The target is a tail assembly chaperone from an unclassified Otagovirus, possibly just one domain of the protein. The binding site is mostly helical, a stretch of hydrophobic side chains bordered by charged ones.

Target sequence: MIQQKEVTIKDTSYTITHFNGMVGLKLGKQLVKVLGPSFAAASQGNVVEALETLFENLDDNSEALIIALVSGATKGNMAINFNTEFAGEYDKLFLLVKEIVEFNYGSVFSDARFRRPVNGPQPSNAEPQVEAHRHPRLRKVEDGYSQDWEIFRIVTSELRGLPTYIELQTTCNVEDIYNILELLDAKYEMDDVARIQNQQANNNS

Starting design, an 83-residue minibinder with three helices: LREFLRRARRLAREIVEENEDEFNFDNIFDADELERQYEDFNDAVDDFEDDDDDDDEKEILKWFFKLIFRGALRELRLARRRR

The predicted pose of the binder on its target:
Amino acid sequence: MIQQKEVTIKDTSYTITHFNGMVGLKLGKQLVKVLGPSFAAASQGNVVEALETLFENLDDNSEALIIALVSGATKGNMAINFNTEFAGEYDKLFLLVKEIVEFNYGSVFSDARFRRPVNGPQPSNAEPQVEAHRHPRLRKVEDGYSQDWEIFRIVTSELRGLPTYIELQTTCNVEDIYNILELLDAKYEMDDVARIQNQQANNNS
Amino acid sequence: LREFLRRARRLAREIVEENEDEFNFDNIFDADELERQYEDFNDAVDDFEDDDDDDDEKEILKWFFKLIFRGALRELRLARRRR
Repeated sequence: MIQQKEVTIKDTSYTITHFNGMVGLKLGKQLVKVLGPSFAAASQGNVVEALETLFENLDDNSEALIIALVSGATKGNMAINFNTEFAGEYDKLFLLVKEIVEFNYGSVFSDARFRRPVNGPQPSNAEPQVEAHRHPRLRKVEDGYSQDWEIFRIVTSELRGLPTYIELQTTCNVEDIYNILELLDAKYEMDDVARIQNQQANNNS
Repeated sequence: LREFLRRARRLAREIVEENEDEFNFDNIFDADELERQYEDFNDAVDDFEDDDDDDDEKEILKWFFKLIFRGALRELRLARRRR
């Protein structure tokens, strides 16, 4: 659920509030776009390339993302005026961005669904590989809608007790989204194993 | 904004250059090796002696590398599951 945290950076106190799940998801995908190439370099043991790649990505066109991340913080009850708050104090800016990113995403950085997001509906991992022609309407659905696949999975699921579309925009944070996706994946894997076991029992009879 | 990032980037290059022997660029085969490199980098940042006023750059560099480490660790774990 959405929470708040107070942090002090260079003698200035800020209040950090979780992004709602919808905003947090969209900003998280932009963050992964910045970090992704560095993950690949580091996984191959190239620390220098990973750091250089990160700095190159931050050097170009990252200002809008930084401004959007800072919108997750206030000074008391007042919105932060970005241009006056951080002029000549960019170390303060990046320390605050660090706290915002860790507060919102620290628990989900290792989640594969976060690091490699997909757009549109995806078939179940347990579904048989179908080599036949896909119906043209499926590709149009996958390509033609602006909603994130993560949201689609949650709001269209038959499981009970999941958040509504409105709750994903109001009471849920991004951590809630990825926790729910983990539960959905686990449930579908368990159902798939049961289906396979039932088919094997029938075949042996 | 760009000026701070350029200072942090130069600091990172200096730290890596002073510690070339500790940073292995061969393929990482498992999570233990990656964790060792993460710890070695953080120690190198903490031990780096320089001019005044770079403590914030050091904190940001350690944070950047922490982000990179967490991402890379997950990539290694995913590769092991697919085998």

All structures and binding changes described here come from computation, and none has been observed in an experiment. Each mutant is built on and compared with the parent, the best design up to that point. Substitutions are always in the binder, and target residues are identified as such.

## Mutant 1

Arg9, in helix 1, forms salt bridges with target Glu52 and Glu56 and lies against target Phe55. Ala72, in helix 3, touches target Ala42 and Ser43. What does Arg9→Trp + Ala72→Ser do?

Result: The pair is predicted to diminish binding and is dropped. No reliable bound structure emerges. Tryptophan cannot form arginine's salt bridges, which is a plausible cost, though serine may contribute too.

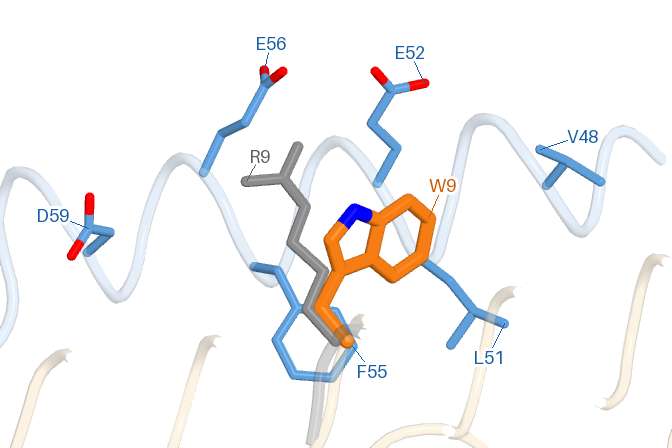
Arg9→Trp near target Glu52, Phe55 and Glu56, with the old side chain gray, the new one orange and target residues blue. Dashes in these pictures mark polar contacts in a single prediction; the discussion ignores those that don't recur across predictions.

## Mutant 2

Loop residue Asp26 grazes target Gln44 and Gly45, while Arg82, at the end of helix 3, sits near the like-charged target Arg116. How does Asp26→Asn + Arg82→Trp fare?

Result: Predicted affinity is about the same, so the parent stays. Asn26 remains marginal, and Trp82 rests against target Arg116 and Gln122. Replacing a possible repulsion with packing brings no net gain here, perhaps because this end is peripheral.

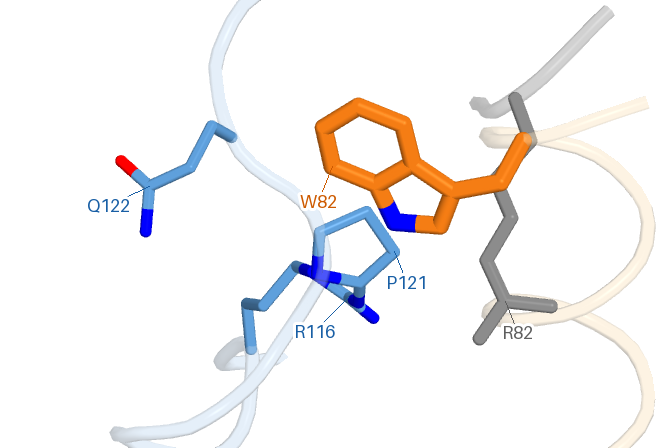
Arg82→Trp beside target Arg116, Pro121 and Gln122.

## Mutant 3

In helix 3, Leu67 contacts target Leu35 and Phe109. Arg74 hydrogen-bonds to the backbone of target Ser110 and lies against target Arg115. What follows from Leu67→Val + Arg74→Glu?

Result: The mutant scores level with the parent and is not kept. Val67 reaches both of leucine's partners. Glu74 touches the same neighbors without the hydrogen bond, so relief of charge repulsion may offset that loss.

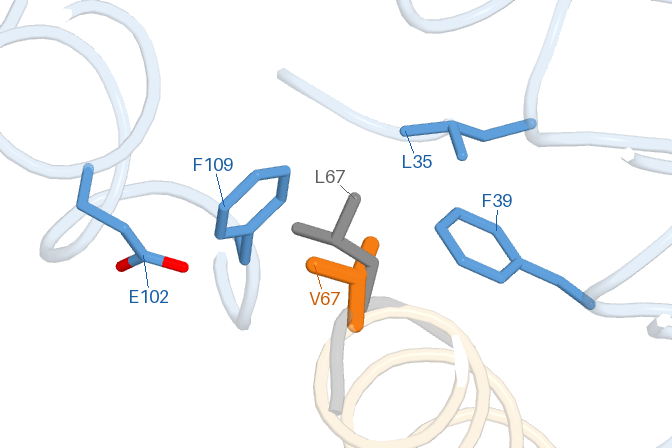
Leu67→Val with target Leu35, Phe39, Glu102 and Phe109.

## Mutant 4

Leu61, in helix 3, meets target Phe55, and Arg74 again starts beside target Ser110 and Arg115. What is the effect of Leu61→Phe + Arg74→Lys?

Result: The modelled interaction gets much weaker, with no dependable placement of the binder, and the pair is discarded. Since position 74 has just tolerated a charge reversal, crowding by the ring at 61 is the likelier cause, although it is not tested alone.

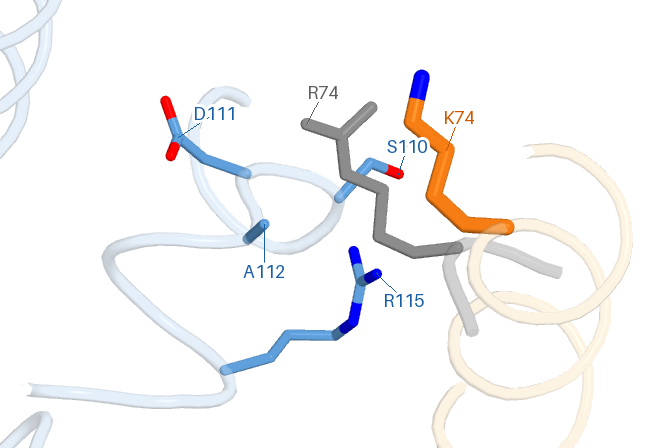
Arg74→Lys near target Ser110, Asp111 and Arg115.

## Mutant 5

Glu22, in helix 1, has no lasting contact with the target, and loop residue Ile28 touches target Gly45. How does Glu22→Arg + Ile28→His compare?

Result: Predicted affinity is higher, and this mutant becomes the parent. Neither new side chain holds a steady contact. Instead, binder Phe29 settles against target Ser43, Gln44 and Gly45, while binder Phe25 leaves target Val48. The benefit may come indirectly from a repositioned loop.

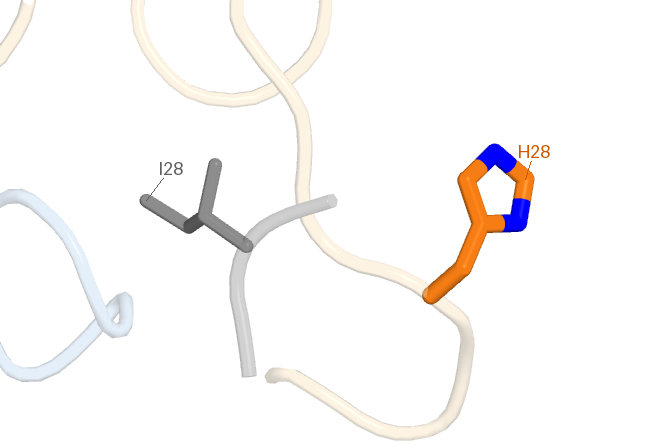
Ile28→His, with the earlier binder laid onto the new pose and no target residue near enough to draw.

## Mutant 6

Two helix 3 residues lie in the middle of the site: Phe64 against target Leu54, Phe55 and Leu58, and Ile68 against target Ser38, Ala50, Leu51 and Leu54. What happens with Phe64→Tyr + Ile68→Val?

Result: This mutant scores far below the parent and yields no trustworthy complex, so it is set aside. Tyrosine probably brings a hydroxyl into oily surroundings, and valine may leave a gap. Either could be costly.

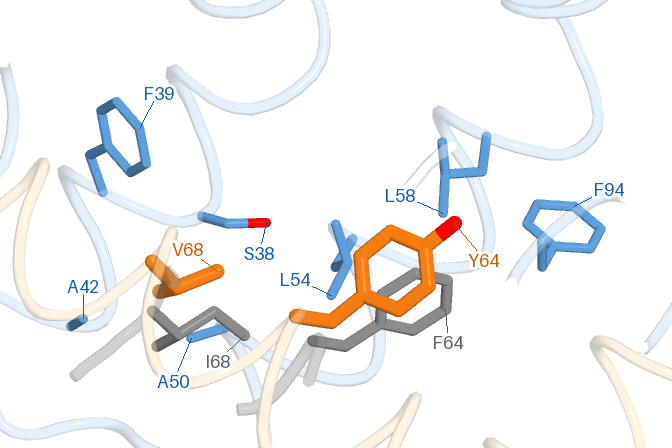
Phe64→Tyr and Ile68→Val among target Ser38, Ala50, Leu54, Leu58 and Phe94.

## Mutant 7

Arg9 pairs with target Glu52 and Glu56, whereas Arg74 has no steady partner in the current parent. What comes of Arg9→Thr + Arg74→Asp?

Result: Predicted affinity is lower, and the parent stands. Thr9 touches target Glu52 and Phe55 but makes no salt bridges, while Asp74 gains bridges to target Arg115 and Arg116. Taken with mutant 1, this suggests that the charge pairs at position 9 are the more valuable ones.

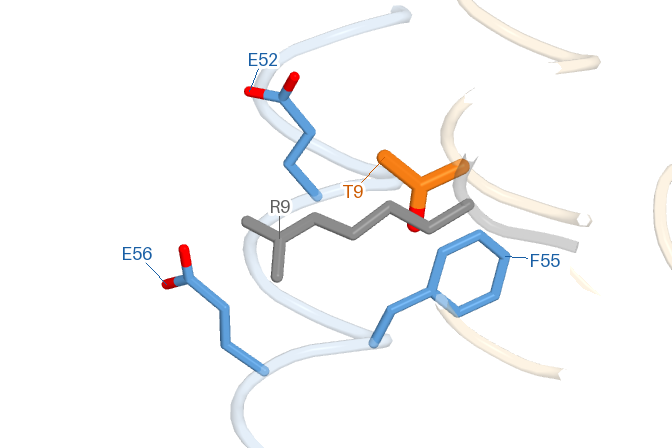
Arg9→Thr facing target Glu52, Phe55 and Glu56.

## Mutant 8

In helix 3, Gly71 just brushes target Phe39, and Ala72 sits against target Phe39, Ala42 and Ser43. What does Gly71→Val + Ala72→Phe do?

Result: The pair is predicted to diminish binding sharply and is not retained. The binder has no convincing bound position. The helix probably runs so close to the target here that added bulk pushes the two apart.

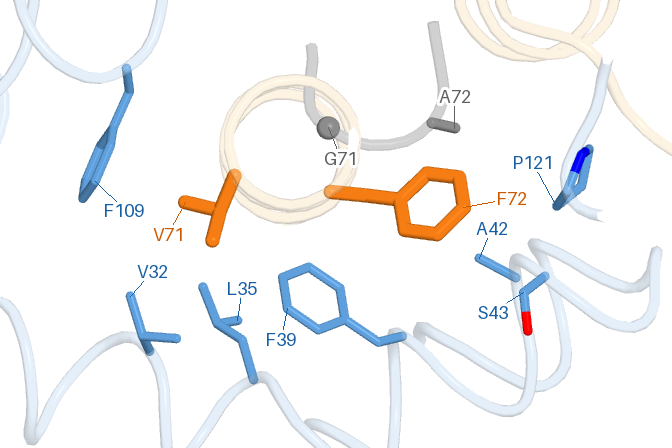
Gly71→Val and Ala72→Phe near target Leu35, Phe39, Ala42 and Ser43.

## Mutant 9

Loop residue Phe29 covers target Ser43, Gln44 and Gly45. Trp63, in helix 3, lies along target Val97, Lys98, Val101 and Glu102, hydrogen-bonding to the last. How does Phe29→Asp + Trp63→Phe fare?

Result: The modelled interaction gets weaker, so both are dropped. Asp29 makes no steady contact. Phe63 loses target Val97 and, lacking tryptophan's ring NH, the hydrogen bond. Both losses could matter.

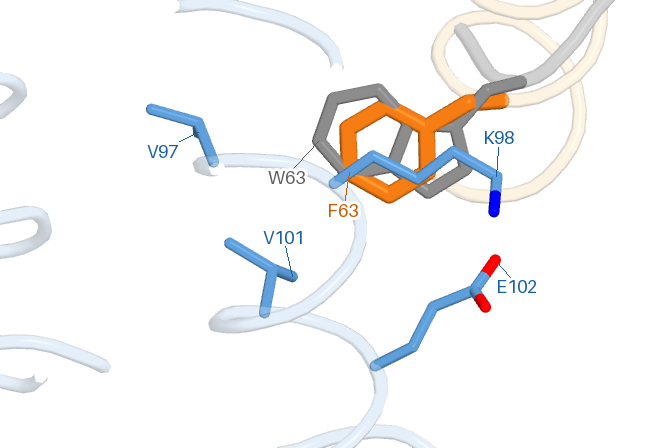
Trp63→Phe alongside target Val97, Lys98, Val101 and Glu102.

## Mutant 10

Leu67 now contacts target Leu35, and Glu75, farther along helix 3, skims target Phe39 and Ser43. What follows from Leu67→Val + Glu75→Asp?

Result: The mutant scores below the parent, which is retained. Val67 touches target Leu35 and Phe109, and Asp75 bridges to target Arg115, while binder Phe29 loses target Gln44. These contacts do not readily explain the decline. Valine's tolerance in mutant 3 points tentatively to Asp75, though that parent was different.

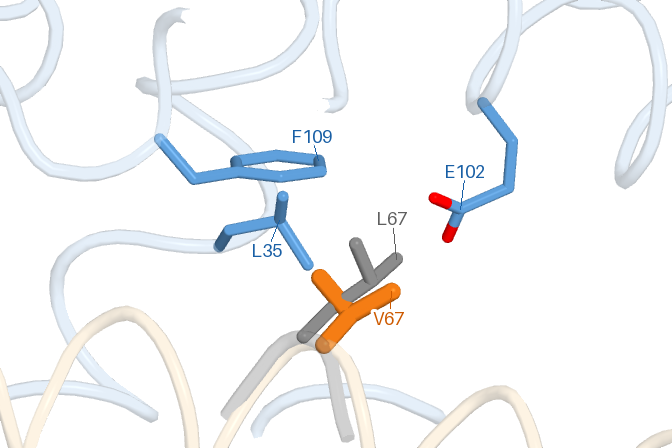
Leu67→Val with target Leu35, Glu102 and Phe109.

## Mutant 11

Leu1, at the binder's tip, contacts target Glu63, Ile66, Tyr90 and Phe94. Ala12, in helix 1, hardly reaches target Phe55. What is the effect of Leu1→Trp + Ala12→Ile?

Result: Predicted affinity falls, and the pair is left behind. Trp1 adds target Ser62, Phe82 and Leu93, and Ile12 presses on target Leu51 and Phe55. However, binder Arg9 loses its bridge to target Glu56, so the extra bulk may shift helix 1.

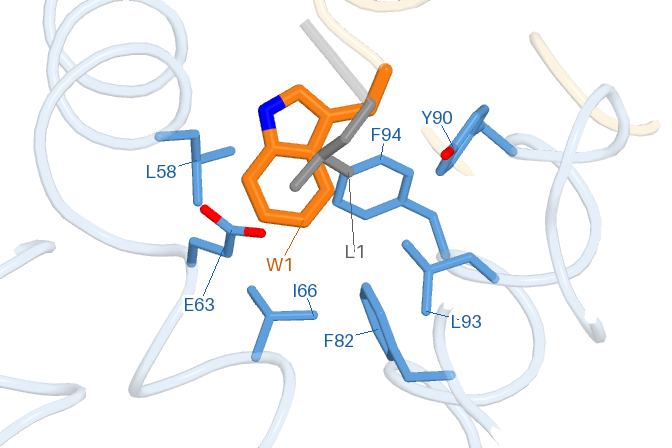
Leu1→Trp among target Glu63, Ile66, Phe82, Tyr90, Leu93 and Phe94.

## Mutant 12

Leu1 starts with the same neighbors. Arg70, in helix 3, forms a salt bridge with target Glu102 and touches target Phe109. What happens with Leu1→Met + Arg70→Gln?

Result: The pair is predicted to boost binding and is carried forward. Met1 keeps leucine's contacts and adds target Leu93. Gln70 stays on target Phe109, and binder Lys66 takes over the bridge to target Glu102. Flexible methionine may fit the pocket without tryptophan's bulk, but the credit cannot be divided.

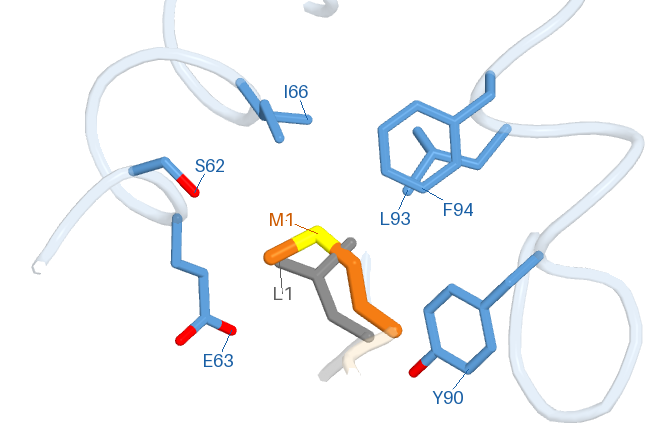
Leu1→Met among target Glu63, Ile66, Tyr90, Leu93 and Phe94.

## Mutant 13

Ala12 is barely within reach of target Phe55, and Ile68 rests on target Ser38, Ala50 and Leu54. How does Ala12→Val + Ile68→Thr compare?

Result: Predicted affinity is far lower, so neither is kept. Val12 meets target Leu51 and Phe55, but Thr68 retains only target Ser38. As in mutant 6, a shorter side chain at 68 probably leaves hydrophobic surface unfilled, and crowding at 12 may add to the cost.

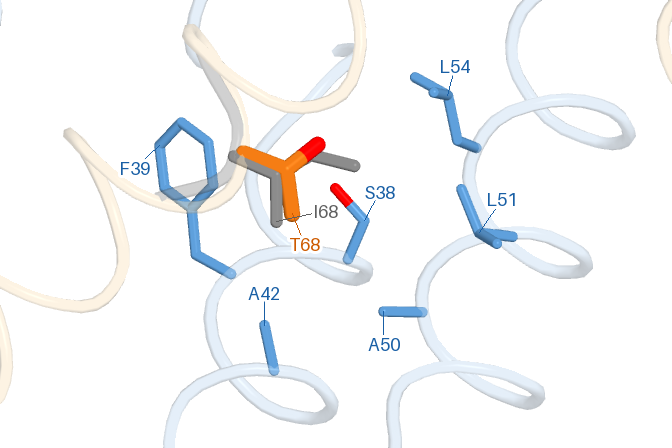
Ile68→Thr near target Ser38, Ala50, Leu51 and Leu54.

## Mutant 14

Phe29 lies over target Ser43, Gln44 and Gly45, and Phe64 over target Leu54, Phe55 and Leu58. What comes of Phe29→Tyr + Phe64→Ile?

Result: The modelled interaction weakens, and the parent remains. Tyr29 holds only target Gly45, while Ile64 falls short of target Leu58. Together with mutants 6 and 9, this suggests that phenylalanine's size and nonpolar ring suit both places.

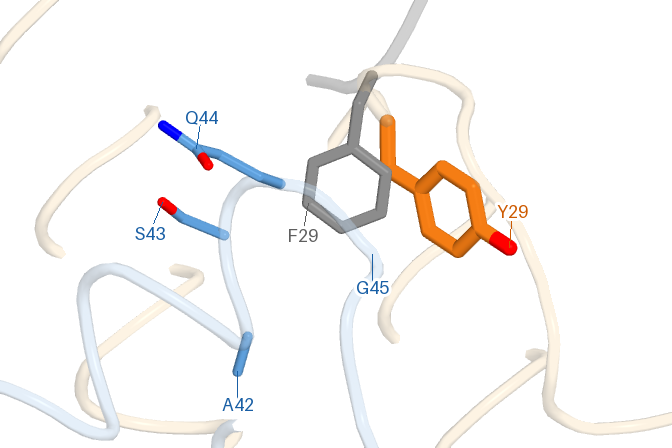
Phe29→Tyr beside target Ala42, Ser43, Gln44 and Gly45.

## Mutant 15

Ala12 and Gly71 make only glancing contact with target Phe55 and Phe39, respectively. What does Ala12→Glu + Gly71→Glu do?

Result: The mutant scores far below the parent and is discarded, with no credible bound arrangement. Both substitutions put a larger, charged group against hydrophobic surface. Every enlargement tried at either position accompanies a predicted loss, suggesting that space is tight.

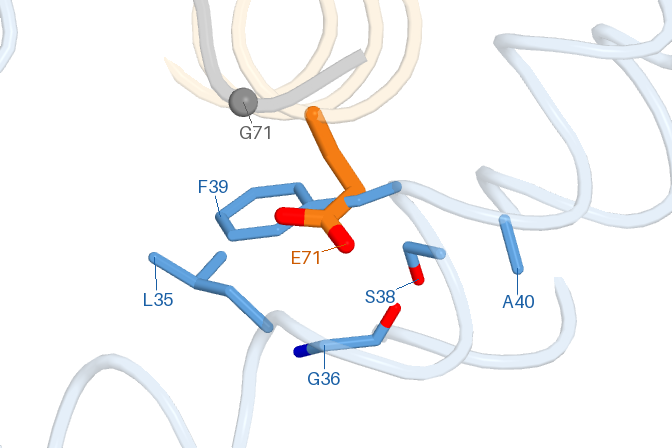
Gly71→Glu near target Leu35, Ser38 and Phe39, with the mutant laid onto the parent's pose.

## Mutant 16

Phe23, in helix 1, grazes target Gly45 and Val47, and loop residue Phe25 touches target Gly45. How does Phe23→Leu + Phe25→Ala fare?

Result: The modelled interaction gets stronger, and both substitutions are kept. Leu23 brushes target Val47, and Ala25 still meets target Gly45. Binder Gln37, in helix 2, gains a hydrogen bond to the backbone of that glycine. Smaller side chains may let this region settle closer.

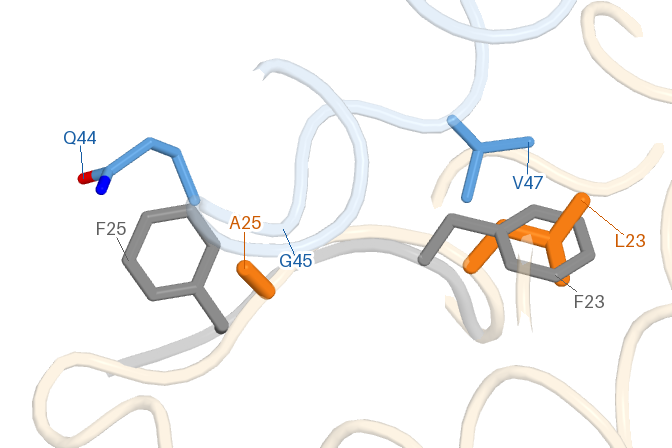
Phe23→Leu and Phe25→Ala near target Gln44, Gly45 and Val47.

## The final design

Mutant 16 is the best overall, carrying Leu1→Met + Glu22→Arg + Phe23→Leu + Phe25→Ala + Ile28→His + Arg70→Gln. Its predicted binding is far stronger than that of the starting design, and its interface is modelled with confidence.

Final sequence: MREFLRRARRLAREIVEENEDRLNADNHFDADELERQYEDFNDAVDDFEDDDDDDDEKEILKWFFKLIFQGALRELRLARRRR

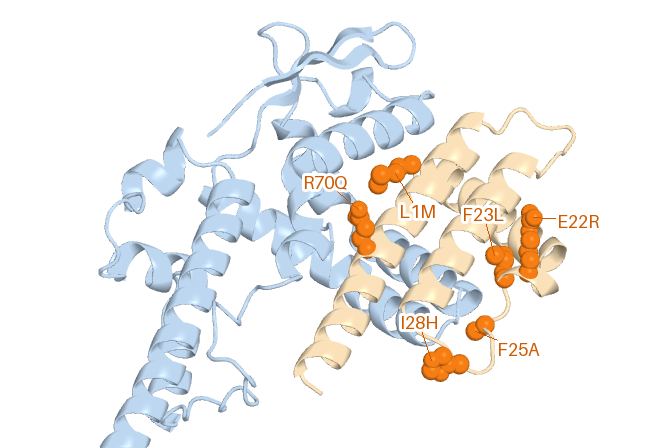
The whole final complex, with the target pale blue, the binder pale orange and side chains that differ from the start as orange spheres.

## What this target wants

Because substitutions come in pairs, preferences at single positions are inferences. The predictions favor a hydrophobic center on binder helix 3, with Phe64 against target Leu54, Phe55 and Leu58, Ile68 against target Ala50 and Leu54, and Leu61 against target Phe55. Beside them, binder Trp63 supplies both packing and a hydrogen bond to target Glu102.

Around this center, they favor arginine at binder position 9 for target Glu52 and Glu56, and a flexible hydrophobic residue such as methionine at position 1. Near target Gly45, the preferred combination is binder Phe29 with smaller residues at 23 and 25. Glutamine serves at 70 when binder Lys66 pairs with target Glu102.

The predictions argue against enlarging binder Ala12, Gly71 or Ala72, and against shrinking Phe64 or Ile68 or making them polar. New contacts around target Arg115 and Arg116 bring no net predicted gain in the mutants that make them.